# SdhE minibinder: the W9 and arginine site

The problem at this site was one of mixed chemistry. The target surface offered a large aromatic side chain, W9, on a helix crowded with positive charge: R6 and K8 beside it, R12 and R13 in the loop that followed. A binder had to cover the greasy ring and also satisfy, or at least tolerate, the arginines. The target was the FAD assembly factor SdhE from Alteromonadales, a small protein that helps attach FAD to succinate dehydrogenase.

Target sequence: MENISRIKWACRRGMLELDVILMPFVENHYADLPQAEKDLFQVLLDGDDPVLFAWFMGHEECPNEALTQLIKKIHKLNGALV

The binder was a 76-residue helical minibinder. Its helix 2 placed M28 against target W9 and L36 against S5 and R6. Helix 3 supplied E42, N46, R49 and R56, and helix 4 supplied L71, S73 and V74.

Starting binder sequence: SSEALRRLLAEFRRNRGRMSDRAALAMMRRVMSEVLGFSPREVERNLARALRAQARNPRRYRNARDLADALFSVFQ

A model of the two together, with the target as the first chain:
């Protein structure tokens, strides 16, 4: 099982646009994810910052369907607070 | 581990005011290896990411001690 501290550290990208998405998601929703989605989130975080930025901002579509659905879920869960 | 975190945090707090950037980066490597369990490759990849974050945010991360502060904050 992945240590939450490892995930929190991986989410600190130093890009405001990513940090405002990833850090609240980890703080508020990550622990409640099914294990398969936790594992997939770790795969997502291994990606390069410009690629993640393009996917999360909707500038490019992620070619991986599972990651696309995870990105959509992250936005949905974060948006539930707005 | 909890013991490793407590020991490294105490060392960091005791020495922070005198730490060079090299010493602060070495502390970060120790935390990533001993507390977070990163392999050597994972340590270097994550350190490189932190240095890019510092370059993007020089007011928030003025030196490597500020990066080390951020690393220790994930254990709160």
């Amino acid at each position: 099982m992945e240590n939450i501290s490892r995930i929190k550290w991986a989410c600190r990208r130093g890009m405001l646009e990513l940090d405002v998405i990833l850090m609240p998601f980890v703080e508020n929703h990550y622990a409640d994810l099914p294990q398969a989605e936790k594992d997939l989130f770790q795969v997502l975080l291994d990606g390069d910052d410009p690629v993640l930025f393009a996917w999360f901002m909707g500038h490019e579509e992620c070619p991986n369907e599972a990651l696309t659905q995870l990105i959509k879920k992250i936005h949905k869960l974060n948006g539930a607070l707005v | 581990s909890s013991e490793a975190l407590r020991r490294l945090l105490a060392e960091f707090r005791r020495n922070r005011g005198r730490m060079s950037d090299r010493a602060a980066l070495a502390m970060m490597r120790r935390v990533m290896s001993e507390v977070l369990g990163f392999s050597p490759r994972e340590v270097e990849r994550n350190l490189a990411r932190a240095l890019r974050a510092q370059a993007r945010n020089p007011r928030r991360y003025r030196n490597a001690r500020d990066l080390a502060d951020a690393l220790f904050s994930v254990f709160q």

All structures and effects on this page are computed, not measured: each effect rests on how a structure prediction model judged the interface. "The parent sequence" means the best design so far, and each variant was made from it.

1. R60H was evaluated for its effect on binding to the target, and the predicted call was neutral. The parent sequence stayed as it was. R60, in the loop after helix 3, had sat near target R12, two positive charges side by side. H60 made no lasting contact, while binder Y61 gained a hydrogen bond to R12. Easing the charge clash brought no net gain, perhaps because this loop position contributed little at that stage.

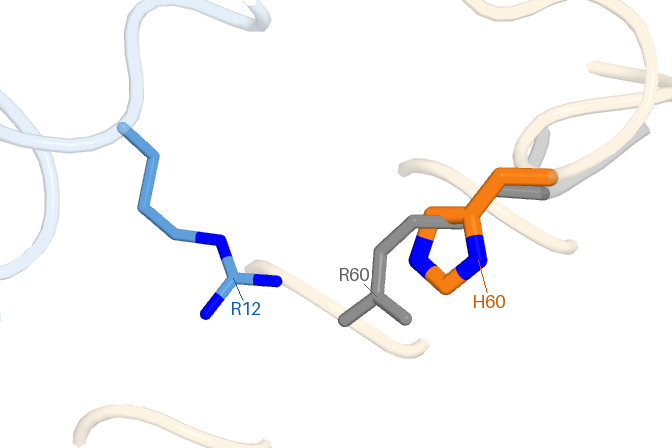
The R60H change near target R12, with the old side chain in gray, the new one in orange and the target in blue. Dashes in these pictures mark polar contacts in a single prediction; the discussion ignores those that don't recur across predictions.

2. Here is the computed call for R56L: binding was down, and by a wide margin. The change was dropped. On helix 3, R56 had formed a salt bridge with target D49, hydrogen-bonded to the backbone of R13 and lain against G14 and M15. With L56 the model no longer settled on a trustworthy placement, so no new contacts could be read. A plausible inference is that a greasy side chain suited this polar spot poorly.

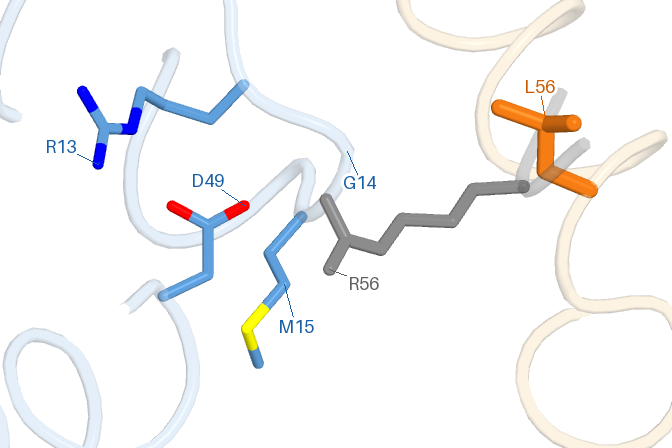
The R56L change, shown with target residues R13, G14, M15 and D49.

3. The R60V variant of the binder was predicted to engage the target about as strongly as the parent sequence did, so the parent was kept. V60 lost the close approach to target R12 and found no steady partner, and binder R56 no longer touched G14. As with histidine, removing the positive charge changed little, which again suggested a marginal position in this parent.

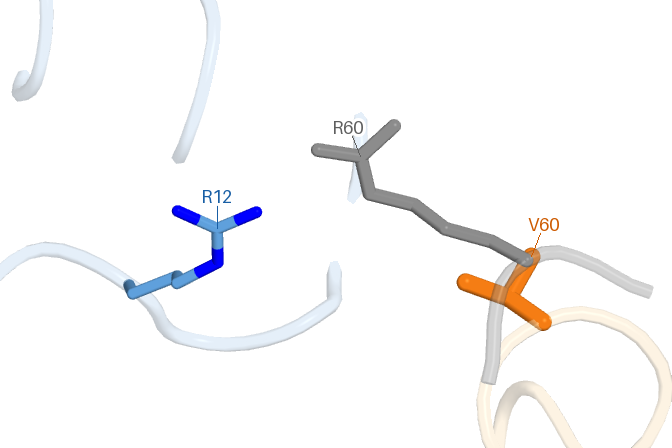
The R60V change, shown with target residue R12.

4. The V74A form of the binder was predicted to grip the target far less tightly, and it was not carried forward. V74, near the end of helix 4, had rested against target S5, K8 and W9, and its backbone had hydrogen-bonded to S5. The variant had no reliable predicted placement. Alanine offers less nonpolar surface, so weaker cover of W9 is a likely reason.

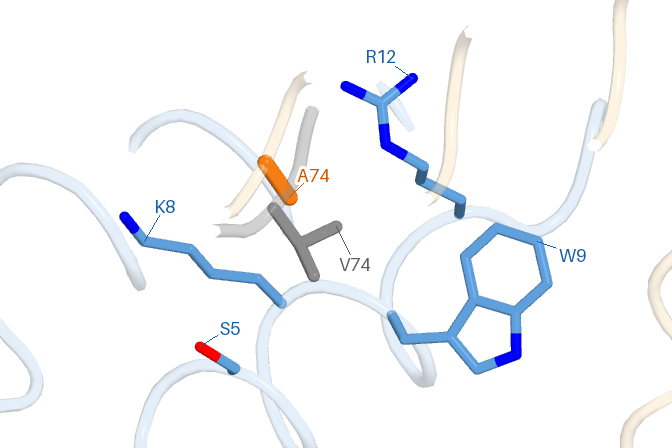
The V74A change laid onto the earlier design's pose, with target residues S5, K8, W9 and R12.

5. The effect of E42Q together with V74L on binding was predicted to be neutral, and the parent sequence stood. On helix 3, E42 had formed a salt bridge with target R6; uncharged Q42 was left with only a glancing contact. L74 still covered K8 and W9 but lost S5, and the S73 hydrogen bond to R12 disappeared. In exchange, L36 reached W9 and R45 formed a salt bridge with target D46. These gains may have offset the losses, though the two changes were not separated.

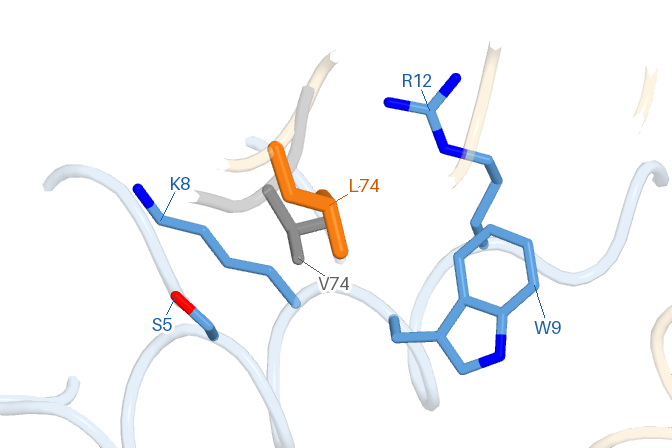
The V74L change, shown with target residues S5, K8, W9 and R12.

6. Predicted binding verdict, A53H in the binder: much worsened. The change was discarded. A53, on helix 3, had made only slight contact with target R13 and G14. The model could not place the histidine variant reliably. Histidine is much larger than alanine, so crowding against the target loop is a reasonable inference.

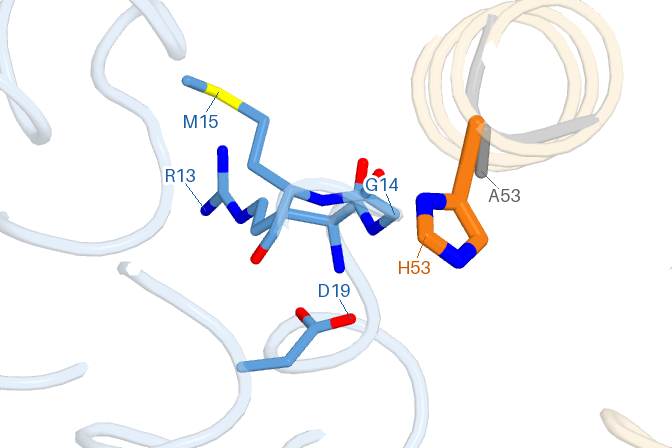
The A53H change laid onto the earlier design's pose, with target residues R13, G14, M15 and D19.

7. R49Q with L71M was evaluated for its effect on binding to the target, and the predicted call was unfavorable. Neither change was kept. R49, on helix 3, had hydrogen-bonded to the backbone of target W9 and lain along A10 and R13, despite the like charge of R13. L71, on helix 4, had covered W9. The variant's placement was too uncertain to show what replaced these contacts, and the loss could not be assigned to either change.

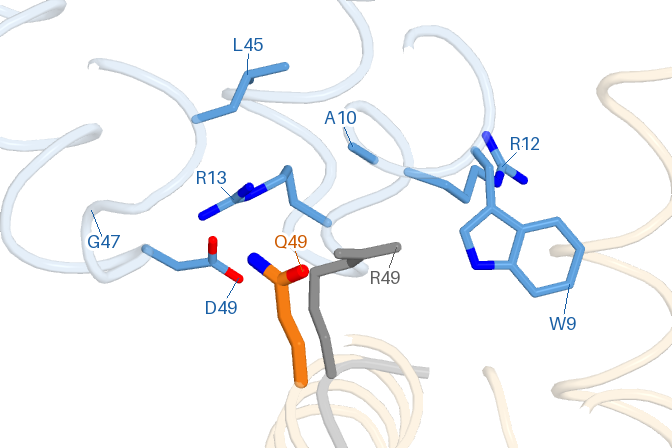
The R49Q change, shown with target residues including W9, A10, R12, R13 and D49.

8. Here is the computed call for M32W with R56E: binding was up. Both changes were carried forward into a new parent sequence. On helix 2, M32 had hardly met target W9, whereas W32 lay against it. On helix 3, E56 gave up the salt bridge with D49 and instead sat near that like charge. R49 gained contact with W9 and a hydrogen bond to the backbone of R12, while M28 lost W9. Aromatic cover of W9 probably helped, but the pair was never split, so neither change earns sole credit.

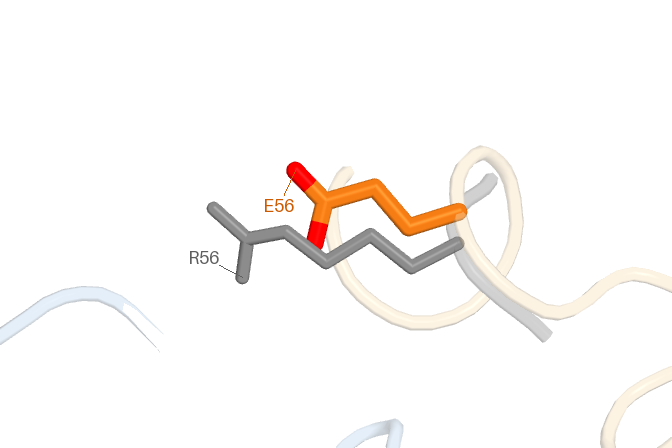
The R56E change, with the old binder laid onto the new pose.

9. The A70V variant of the binder was predicted to engage the target far less strongly than the parent sequence did, and was set aside. A70, on helix 4, had only brushed target W9 and R12. No dependable placement was predicted for the valine form. Valine is only modestly larger, but its extra bulk may have been too much for a tight spot.

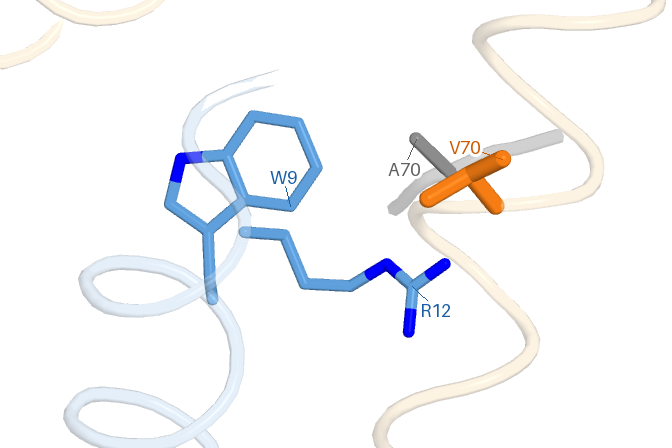
The A70V change, shown with target residues W9 and R12.

10. The form of the binder carrying L71Y and V74L was predicted to grip the target far less tightly, so the parent remained. Both positions lie on helix 4 and both had covered target W9, with V74 also touching S5 and K8. The new contacts could not be read with confidence. Two larger side chains at once may have crowded the ring, but the result does not say which mattered more.

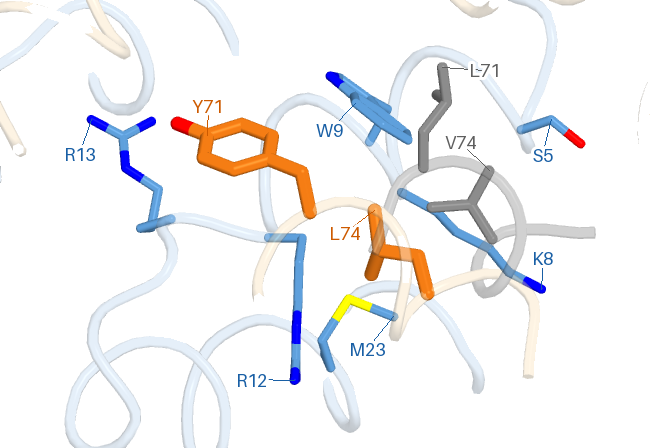
The L71Y and V74L changes, shown with target residues including S5, K8, W9 and R12.

11. The effect of Y61D with L71F on binding was predicted to be strongly detrimental, and neither change was retained. In this parent, loop residue Y61 hydrogen-bonded to the backbone of target R13, and L71 covered W9. The model gave no firm placement for the variant. Aspartate lacks the aromatic surface of tyrosine, and phenylalanine is bulkier than leucine; either could have contributed.

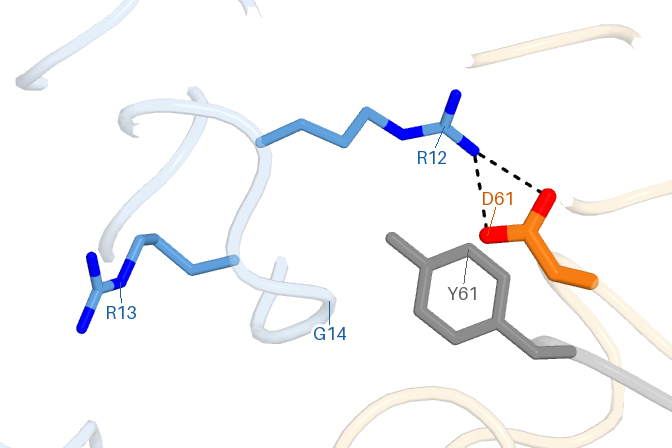
The Y61D change, shown with target residues R12, R13 and G14.

12. Predicted binding verdict, N46H and L71R in the binder: much worsened. The parent sequence was unchanged. N46, on helix 3, had hydrogen-bonded to target W9, and L71 had covered the same residue. The placement was again unreliable. Arginine put a positive charge where a greasy side chain had met W9, close to target R12, which probably hurt, but the share owed to N46H is unknown.

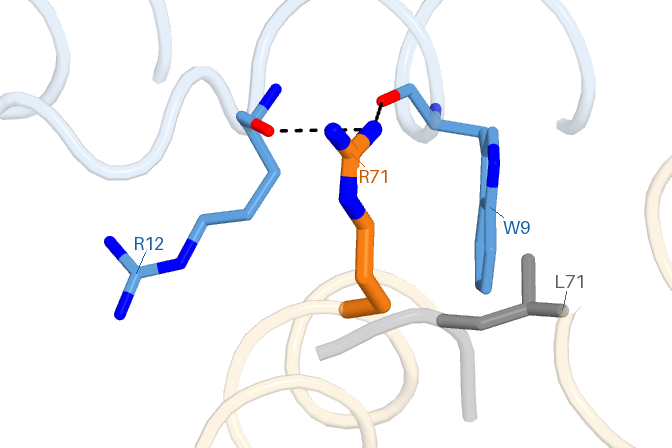
The L71R change, shown with target residues W9 and R12.

13. G37Q was evaluated for its effect on binding to the target, and the predicted call was strongly unfavorable. The glycine was kept. G37, in the loop after helix 2, had come only loosely near target R6. The glutamine form had no trustworthy placement. Glycine has no side chain to accommodate, so added bulk may have disturbed the loop, though the contacts alone do not show this.

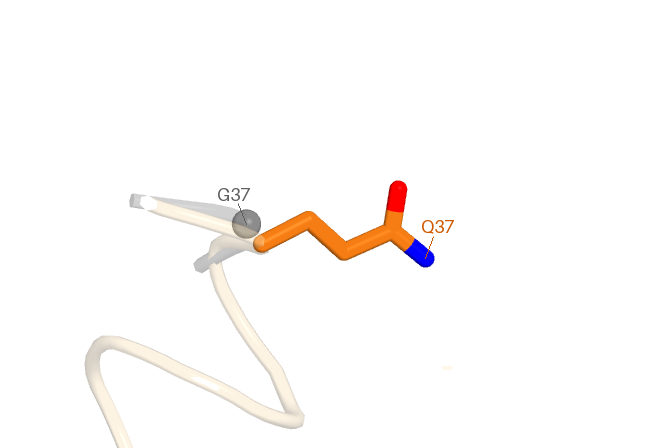
The G37Q change laid onto the earlier design's pose.

14. Here is the computed call for L36F with V74R: binding was sharply down. Both changes were rejected. L36, on helix 2, had lain against target S5 and R6, while V74 had covered S5, K8 and W9. Again no clear placement emerged. Arginine at 74 brought positive charge towards target K8, a likely handicap, but the effect of L36F was not isolated.

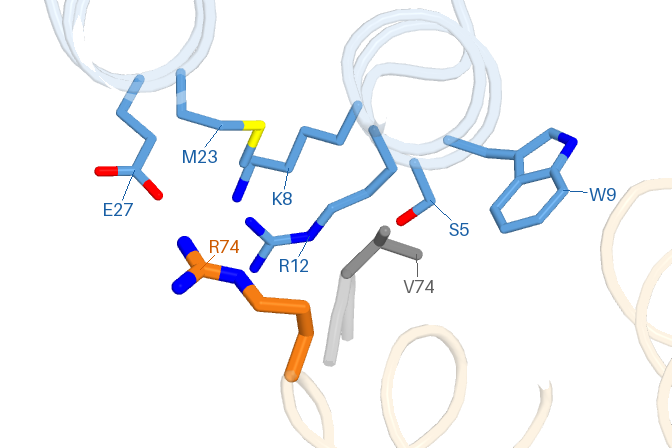
The V74R change laid onto the earlier design's pose, with target residues including S5, K8, W9 and R12.

15. The N57L variant of the binder was predicted to engage the target less strongly than the parent sequence did, and was not adopted. N57, in the loop after helix 3, had hydrogen-bonded to the backbone of target G14; L57 made no steady contact. R49 also lost its hold on W9 and A10. A new salt bridge between R52 and target D49 did not make up the difference. Leucine's side chain cannot hydrogen-bond, which plausibly explains part of the loss.

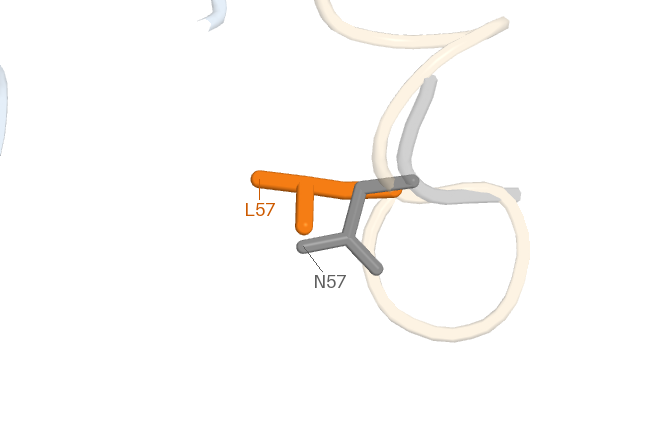
The N57L change, with the old binder laid onto the new pose.

16. The N46E form of the binder was predicted to grip the target more tightly, and it became the new parent sequence. E46, on helix 3, kept the hydrogen bond to target W9 and also lay against it. Nearby, R60 gained a hydrogen bond to the backbone of G14 and Y61 touched G14, while A50 lost W9. A negative charge probably suited this strongly basic surface, although no direct salt bridge from E46 was predicted.

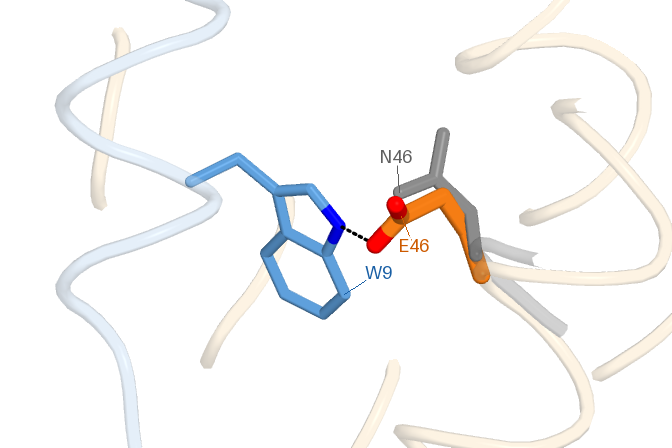
The N46E change, shown with target residue W9.

17. The effect of L71M on binding was predicted to be strongly detrimental, and the leucine stayed. L71 had covered target W9 from helix 4. The methionine form had no confident placement. Both side chains are nonpolar and similar in size, so the contacts do not explain why so mild a change cost so much.

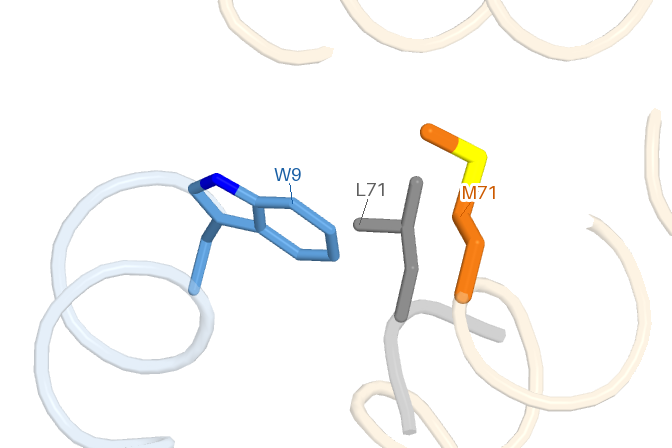
The L71M change, shown with target residue W9.

The best design overall was the parent from variant 16, carrying M32W, N46E and R56E. It was predicted to bind far better than the starting binder.

Final binder sequence: SSEALRRLLAEFRRNRGRMSDRAALAMMRRVWSEVLGFSPREVERELARALRAQAENPRRYRNARDLADALFSVFQ

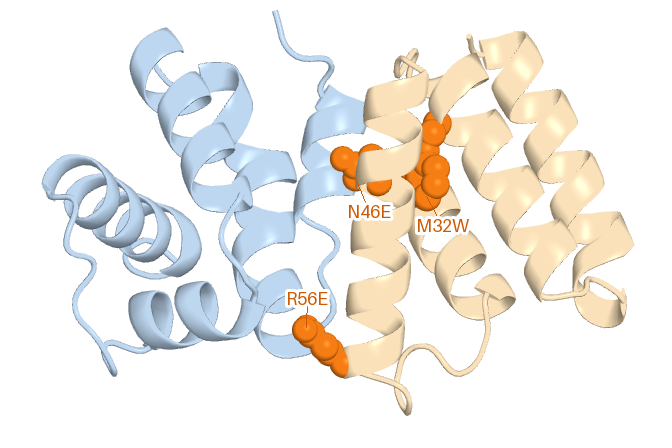
The whole final complex, target in pale blue and binder in pale orange, with the changed side chains as orange spheres.

## What this target wants from a binder

The predictions favored a binder built around target W9. Leucine at 71 was the firmest requirement: methionine failed alone, and tyrosine, phenylalanine and arginine failed in combinations. Position 74 needed a nonpolar side chain larger than alanine; valine served best, while leucine was tolerated in one pair and failed in another. Tryptophan at 32 looked useful, and glutamate at 46 was favored on its own evidence.

Around the arginines, hydrogen bonds to the target's backbone appeared valuable. N57 supported this directly, R49 and Y61 only through paired changes. Position 56 rejected leucine but accepted glutamate alongside W32, so its old salt bridge was not essential. R60 was replaceable early on, but its later contacts, including a salt bridge with target D19, were not retested.

The predictions advised against extra bulk at G37, A53 and A70, and suggested caution with added positive charge near K8 and R12.